Researcher: The target is a Bacillus protein annotated as a group-specific protein.

Target sequence: MAVYFVSYKLFKTPNYYNALHETLQSYEAWMYHQDTTLLLYTKESSKEIYNKLKPCIDDEDSLLIFRVRNDKEGWLAPESWEWINSAFDTKL

Starting nanobody: QVQLQESGGGLVQAGGSLRLSCAASGGISSFNALAWFRQAPGKAREFAAGIFVISGTTDYEDSVKGRFTISRDNAKNTMYLQMNSLKPEDTAVYYCAAIFKGYFIKGEWDKLVDYWGKGTQVTVSS

Computed backbone of the complex, before any changes:
Amino acid sequence: MAVYFVSYKLFKTPNYYNALHETLQSYEAWMYHQDTTLLLYTKESSKEIYNKLKPCIDDEDSLLIFRVRNDKEGWLAPESWEWINSAFDTKL
Amino acid sequence: QVQLQESGGGLVQAGGSLRLSCAASGGISSFNALAWFRQAPGKAREFAAGIFVISGTTDYEDSVKGRFTISRDNAKNTMYLQMNSLKPEDTAVYYCAAIFKGYFIKGEWDKLVDYWGKGTQVTVSS
Repeated sequence: MAVYFVSYKLFKTPNYYNALHETLQSYEAWMYHQDTTLLLYTKESSKEIYNKLKPCIDDEDSLLIFRVRNDKEGWLAPESWEWINSAFDTKL
Repeated sequence: QVQLQESGGGLVQAGGSLRLSCAASGGISSFNALAWFRQAPGKAREFAAGIFVISGTTDYEDSVKGRFTISRDNAKNTMYLQMNSLKPEDTAVYYCAAIFKGYFIKGEWDKLVDYWGKGTQVTVSS
């Protein structure tokens, strides 16, 4: 299992991106941070994630995927930290 | 203040159908997800079906997949559960549930619930 940081910028109206959100929400665990970033918890590689998400966006949009390691800091609600720590401990 | 009110429960013969409704005061657009749970006599409350409000993506417990359909109508602030091909083992109190949390863990729908409805009885006679 790995944790991925996923960020996107979408230029069309929200209704254009139903497939994007369906695909993101099909993952076994995820956590949104703001409107356009999330963490994914998956066995998939960044290439496999990209291949699933890229068809769901327009050519003018942007999509960025990083695998992240357990070296983090931030100011978040306690339940967000519980999710994050559980993901890195593979307890999700 | 969020209040959830179920309706549509009752007595039905095996093989019959029922449609449950869950009305949410204050609207459903603020939730990330909505779900139906059920509690059979002497058993723990278990997940039956869930829906993500924005995407409309659904998830079902294996025992109801293909027979139950969850849906929502954002304009009416209402979630539905269409139950077809009902079996005596579907007899339970059915609860609607609402989730504000911005995260998801598959298989842990019960741990995500923020608000529970009061429940509606469904009884399936043989």

Modeller: All the structures and effects we discuss come from computation, and none from experiment.

Researcher: The first mutant is F52M, numbering straight along the chain. What does that do to CDR2?

Modeller: The binder's Phe52 rests against the target's Gln25, on a helix, and Trp30, on a strand. With methionine, predicted affinity is much lower, and no reliable bound arrangement emerges. Methionine is also hydrophobic, but its flexible chain may fit this spot less well than a ring.

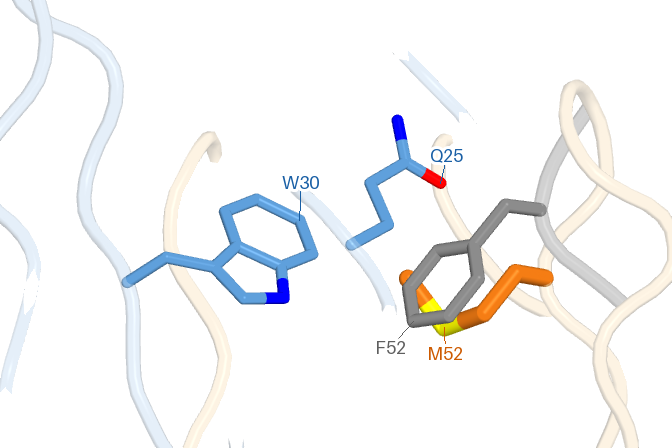
F52M beside target Gln25 and Trp30, with the old side chain in gray, the new one in orange and target residues in blue. These views use one predicted model apiece and draw its polar contacts as dashes; the description keeps to bonds found in a majority of the models.

Researcher: What about F104L, in CDR3?

Modeller: Phe104 lies against the target's Trp30, and their backbones are hydrogen-bonded. The substitution is predicted to be strongly deleterious, and the complex can't be modelled with confidence. Leucine could make the same backbone bond, so I suspect the aromatic ring is what is missed.

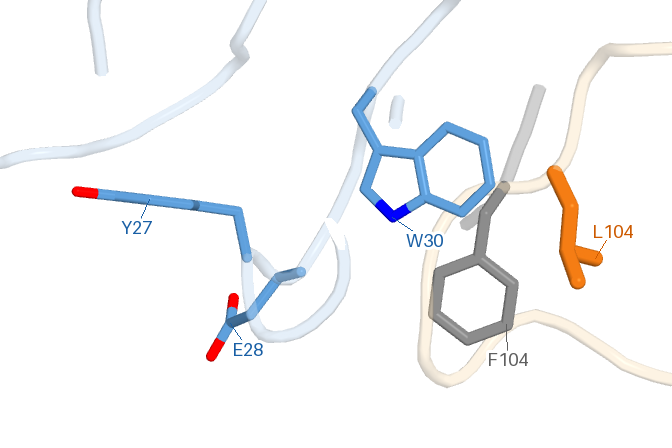
F104L, laid onto the earlier pose, with target Tyr27, Glu28 and Trp30.

Researcher: And its neighbour, with Y103F?

Modeller: Tyr103 sits against Met31 on the target's strand and Glu79 and Trp83 on a helix. The modelled interaction is essentially unchanged. Phenylalanine touches the same residues, which suggests that the hydroxyl adds little. The starting sequence remains the working design.

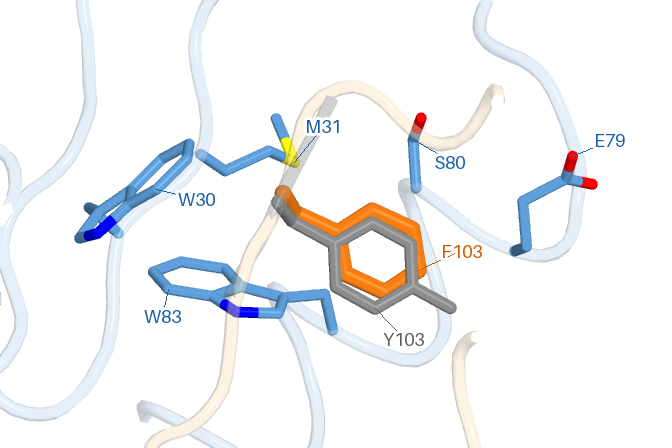
Y103F among target Trp30, Met31, Glu79, Ser80 and Trp83.

Researcher: Suppose position 52 takes a positive charge, F52R.

Modeller: That replaces the ring lying on the target's Gln25 and Trp30. It is predicted to be about neutral and isn't kept. Arginine hydrogen-bonds to the backbone of target Tyr27 instead, and CDR2 rearranges. The binder's Ile54 meets Glu22 and Gln25, while its Ser55 gains Ser26 but loses His21 and a hydrogen bond to Gln25. The gains and losses may roughly cancel.

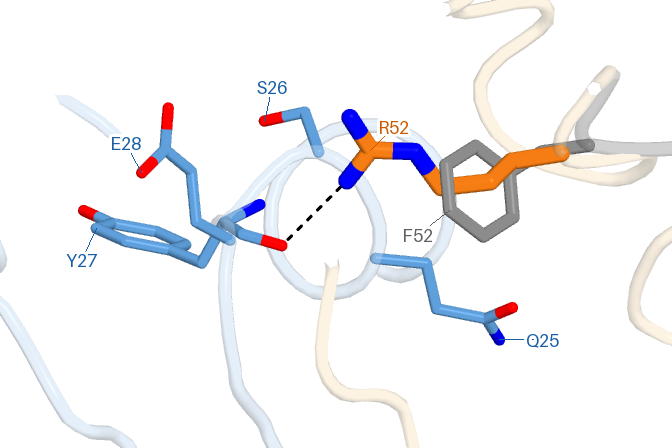
F52R, with the old binder laid onto the new pose, near target Gln25, Ser26, Tyr27 and Glu28.

Researcher: How does T57N+G102V+Y103F fare?

Modeller: Thr57, in CDR2, only grazes the target's Glu22 and Gln25. Gly102, in CDR3, has a backbone hydrogen bond with target Tyr32, and Tyr103 lies on Met31, Glu79 and Trp83. The modelled interaction gets much stronger, and this becomes the working design.

Asn57 rests against Glu22 and hydrogen-bonds to its backbone. Val102 keeps the bond to Tyr32 and adds side-chain contact with it, Phe103 keeps the tyrosine's partners, and the binder's Ser55 now also packs against Gln25. Since Y103F alone looks neutral, the gain probably involves position 57, 102 or both, but I can't divide the credit.

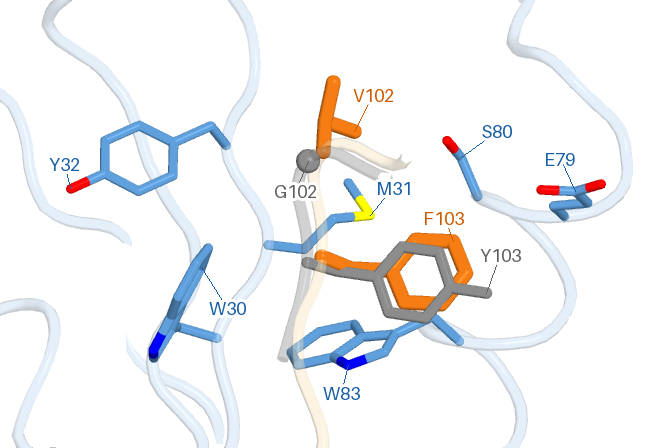
Y103F and G102V with target Trp30, Met31, Tyr32, Glu79, Ser80 and Trp83.

Researcher: On that background, what happens with S55R?

Modeller: Ser55 nestles against His21, Glu22 and Gln25 on the target's helix, with a hydrogen bond to Gln25. Arginine gives a far lower predicted affinity. It touches His21 and Tyr32, leaving Glu22 and Gln25. The binder's Asn57 picks up His21 and its Phe103 picks up Ser80, but Asn57 loses its bond to Glu22 and Ile54 comes off His21. The long side chain seems to disturb how CDR2 sits on the helix.

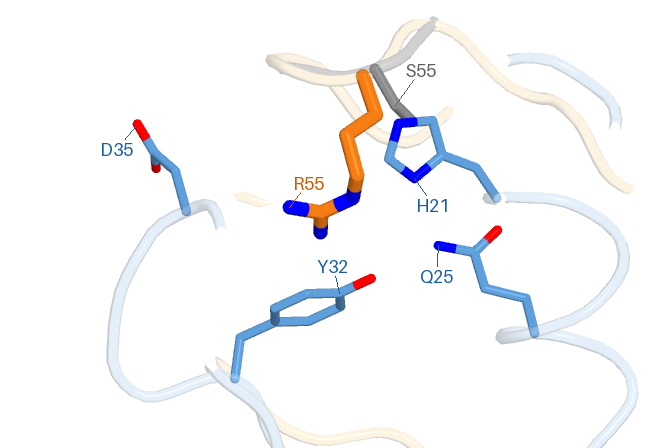
S55R, with the old binder laid onto the new pose, near target His21, Gln25, Tyr32 and Asp35.

Researcher: What if CDR2 changes more broadly, with F52S+I54M+S55G?

Modeller: Phe52 covers the target's Gln25 and Trp30, Ile54 touches His21, and Ser55 contacts His21, Glu22 and Gln25. Together the substitutions are predicted to be highly deleterious, leaving no trustworthy pose. Losing both a ring and a hydrogen-bonding hydroxyl could explain it, though no single substitution can be blamed.

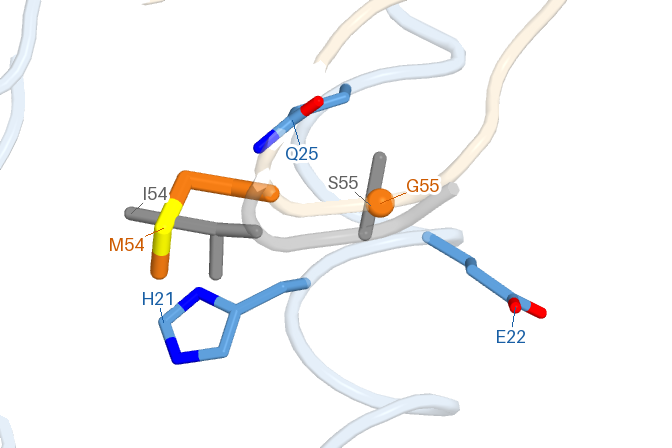
S55G and I54M beside target His21, Glu22 and Gln25.

Researcher: And F52R in the current working design?

Modeller: Phe52 still lies on the target's Gln25 and Trp30. This time the modelled interaction gets much weaker. Arginine bonds to the backbone of Ser26 and Tyr27, and the binder's Ile54 and Ser55 shift much as before, except that Ser55 also loses Glu22. Perhaps this design has more to lose when CDR2 moves. A substitution that is neutral in one background needn't be neutral in another.

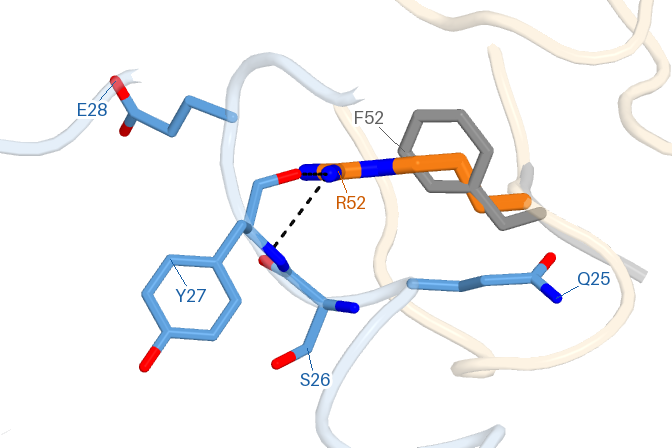
F52R, with the old binder laid onto the new pose, alongside target Gln25, Ser26, Tyr27 and Glu28.

Researcher: Does lysine suit position 55, as S55K?

Modeller: It replaces the serine that touches the target's His21 and Glu22 and hydrogen-bonds to Gln25. Predicted affinity is much lower. Lysine reaches His21 and Gln25 without that bond. The binder's Ile54 leaves His21, and Asn57 trades its bond to Glu22 for one to Gln25. In CDR3, Lys101 forms a salt bridge with target Glu79, but the binder's Asp114 also comes near that like charge. As with arginine, a long, charged side chain probably unsettles CDR2.

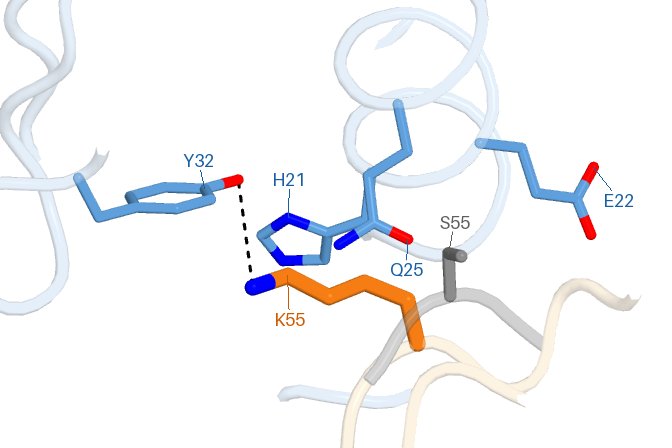
S55K with target His21, Glu22, Gln25 and Tyr32.

Researcher: What does F103H do?

Modeller: Phe103 lies against the target's Met31, Glu79 and Trp83. With histidine the modelled interaction becomes far weaker, and the binder has no dependable placement. Tyrosine and phenylalanine both fit here, so the smaller, more polar ring may be a poor partner for methionine and tryptophan.

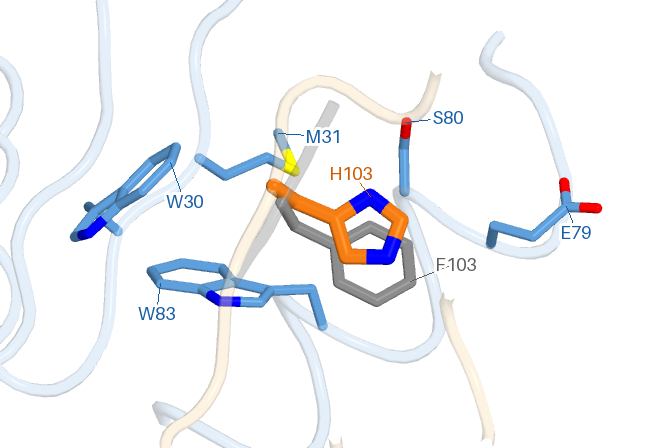
F103H among target Trp30, Met31, Glu79, Ser80 and Trp83.

Researcher: And F52L?

Modeller: Again this removes the ring on the target's Gln25 and Trp30. It is predicted to be beneficial, and joins the working design. Leucine keeps both contacts. The binder's Ser55 gains a backbone hydrogen bond to Gln25, while Asn57 stops packing against Glu22 but stays bonded to it. A compact, branched side chain may let the loop settle more closely. Given the earlier methionine result, shape seems to matter as well as hydrophobicity.

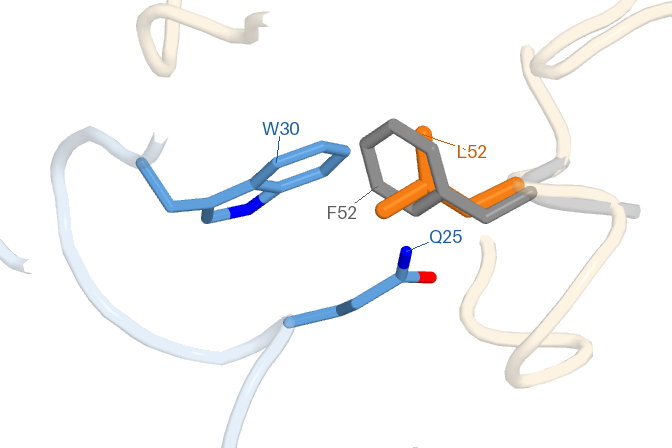
F52L against target Gln25 and Trp30.

Researcher: What about changing both loops, with S55L+K101R+V102L?

Modeller: Ser55 is hydrogen-bonded to the target's Gln25 and touches His21 and Glu22. Lys101 leans on Glu79, and Val102 has backbone and side-chain contact with Tyr32. Predicted affinity drops sharply, and no convincing complex forms. A larger residue at 55 would fit the pattern seen with arginine and lysine, but either CDR3 substitution could contribute.

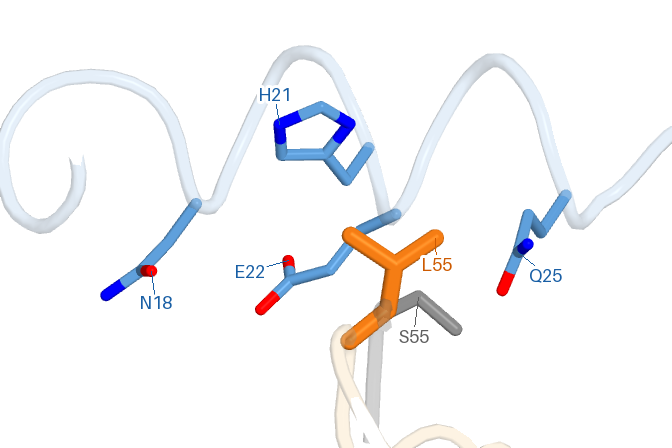
S55L, laid onto the earlier pose, with target Asn18, His21, Glu22 and Gln25.

Researcher: How about N57H+F103Y+I105K?

Modeller: Asn57 bonds to the backbone of target Glu22, Phe103 lies on Met31, Glu79 and Trp83, and Ile105 rests on Trp83 and Leu92. This mutant is predicted to be strongly deleterious. His57 merely brushes Gln25, while Tyr103 keeps the ring's partners. Lys105 keeps Leu92 but leaves Trp83, touching Ala29 and forming a salt bridge with Glu28. The binder's Lys101 also loses Glu79. The salt bridge apparently doesn't repay the lost hydrogen bond and hydrophobic contact, though I can't separate their effects.

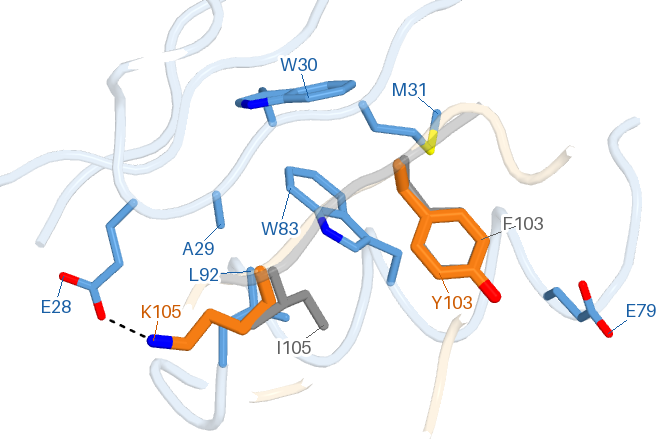
F103Y and I105K with target Glu28, Ala29, Trp30, Met31, Glu79, Trp83 and Leu92.

Researcher: And a negative charge at 52, L52E?

Modeller: Leu52 sits on the target's Gln25 and Trp30. With glutamate, the modelled interaction is much weaker and the pose is uncertain. Pressing a carboxylate against tryptophan probably costs it water without offering a good partner in return.

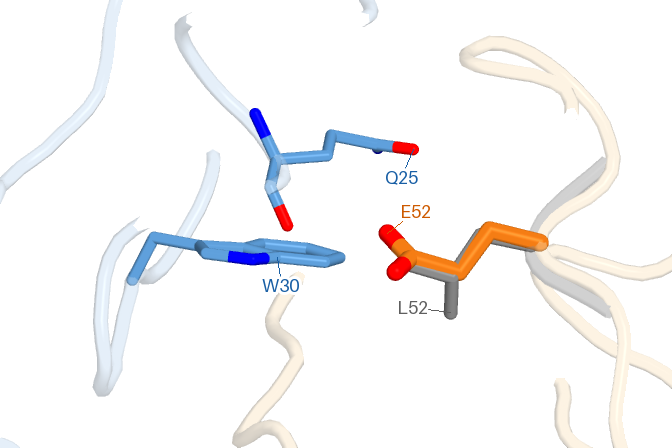
L52E, laid onto the earlier pose, beside target Gln25 and Trp30.

Researcher: What happens with V102N?

Modeller: Val102 touches the target's Tyr32, and their backbones are hydrogen-bonded. Predicted affinity stays about the same, so valine remains. Asparagine keeps the backbone bond and swaps the packing for a side-chain hydrogen bond to Tyr32's backbone, which may be an even trade.

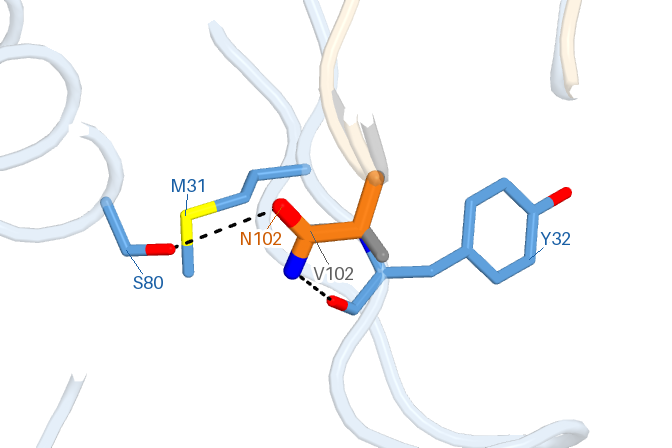
V102N near target Met31, Tyr32 and Ser80.

Researcher: And V102P?

Modeller: Starting from the same valine contacts with target Tyr32, this is predicted to be roughly neutral and isn't carried forward. The packing goes, and the binder's Asn57 gains a hydrogen bond to Ser26. The backbone bond survives, presumably through the carbonyl, since proline has no amide hydrogen. Valine's packing therefore appears replaceable.

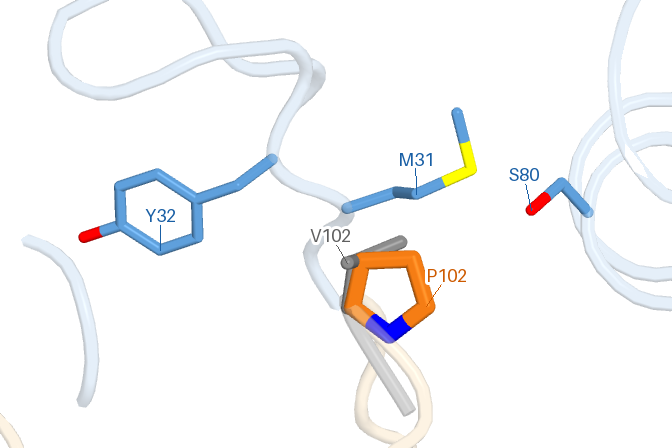
V102P near target Met31, Tyr32 and Ser80.

Researcher: Which design comes out best overall?

Modeller: The one carrying F52L+T57N+G102V+Y103F. Its interface is confidently modelled, and its predicted affinity is much higher than the starting nanobody's.

Final sequence: QVQLQESGGGLVQAGGSLRLSCAASGGISSFNALAWFRQAPGKAREFAAGILVISGNTDYEDSVKGRFTISRDNAKNTMYLQMNSLKPEDTAVYYCAAIFKVFFIKGEWDKLVDYWGKGTQVTVSS

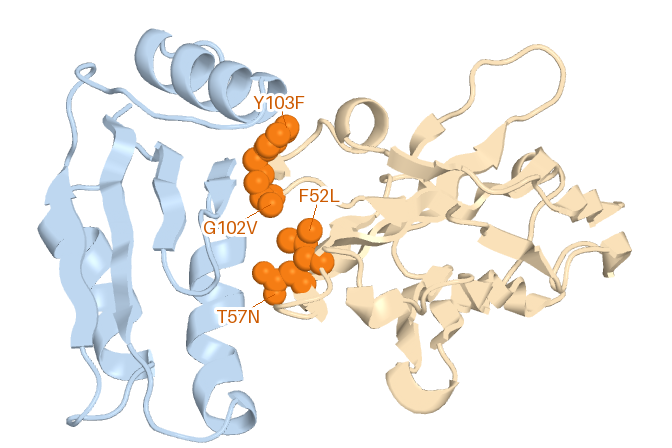
The whole final complex, with the target in pale blue, the binder in pale orange and the side chains that differ from the start as orange spheres.

Researcher: So what does this target want from a binder?

Modeller: The predictions favor a CDR3 that runs along the target's strand, with binder positions 102, 104 and 106 making backbone hydrogen bonds to Tyr32, Trp30 and Glu28. Position 104 prefers phenylalanine to leucine against Trp30, and 103 takes phenylalanine or tyrosine against Met31, Glu79 and Trp83. Valine, asparagine and proline do about equally well at 102. Isoleucine at 105 covers Trp83 and Leu92, although it is never varied alone.

In CDR2, they favor leucine at 52 against Gln25 and Trp30, with phenylalanine next, and a small serine at 55 hydrogen-bonded to Gln25. Asparagine at 57 reaches the backbone of Glu22, though its evidence comes only from combined substitutions. They argue against methionine or a charge at 52, long basic side chains at 55, and histidine at 103. Mutants that gain a salt bridge while giving up existing packing and hydrogen bonds are predicted to bind much more weakly.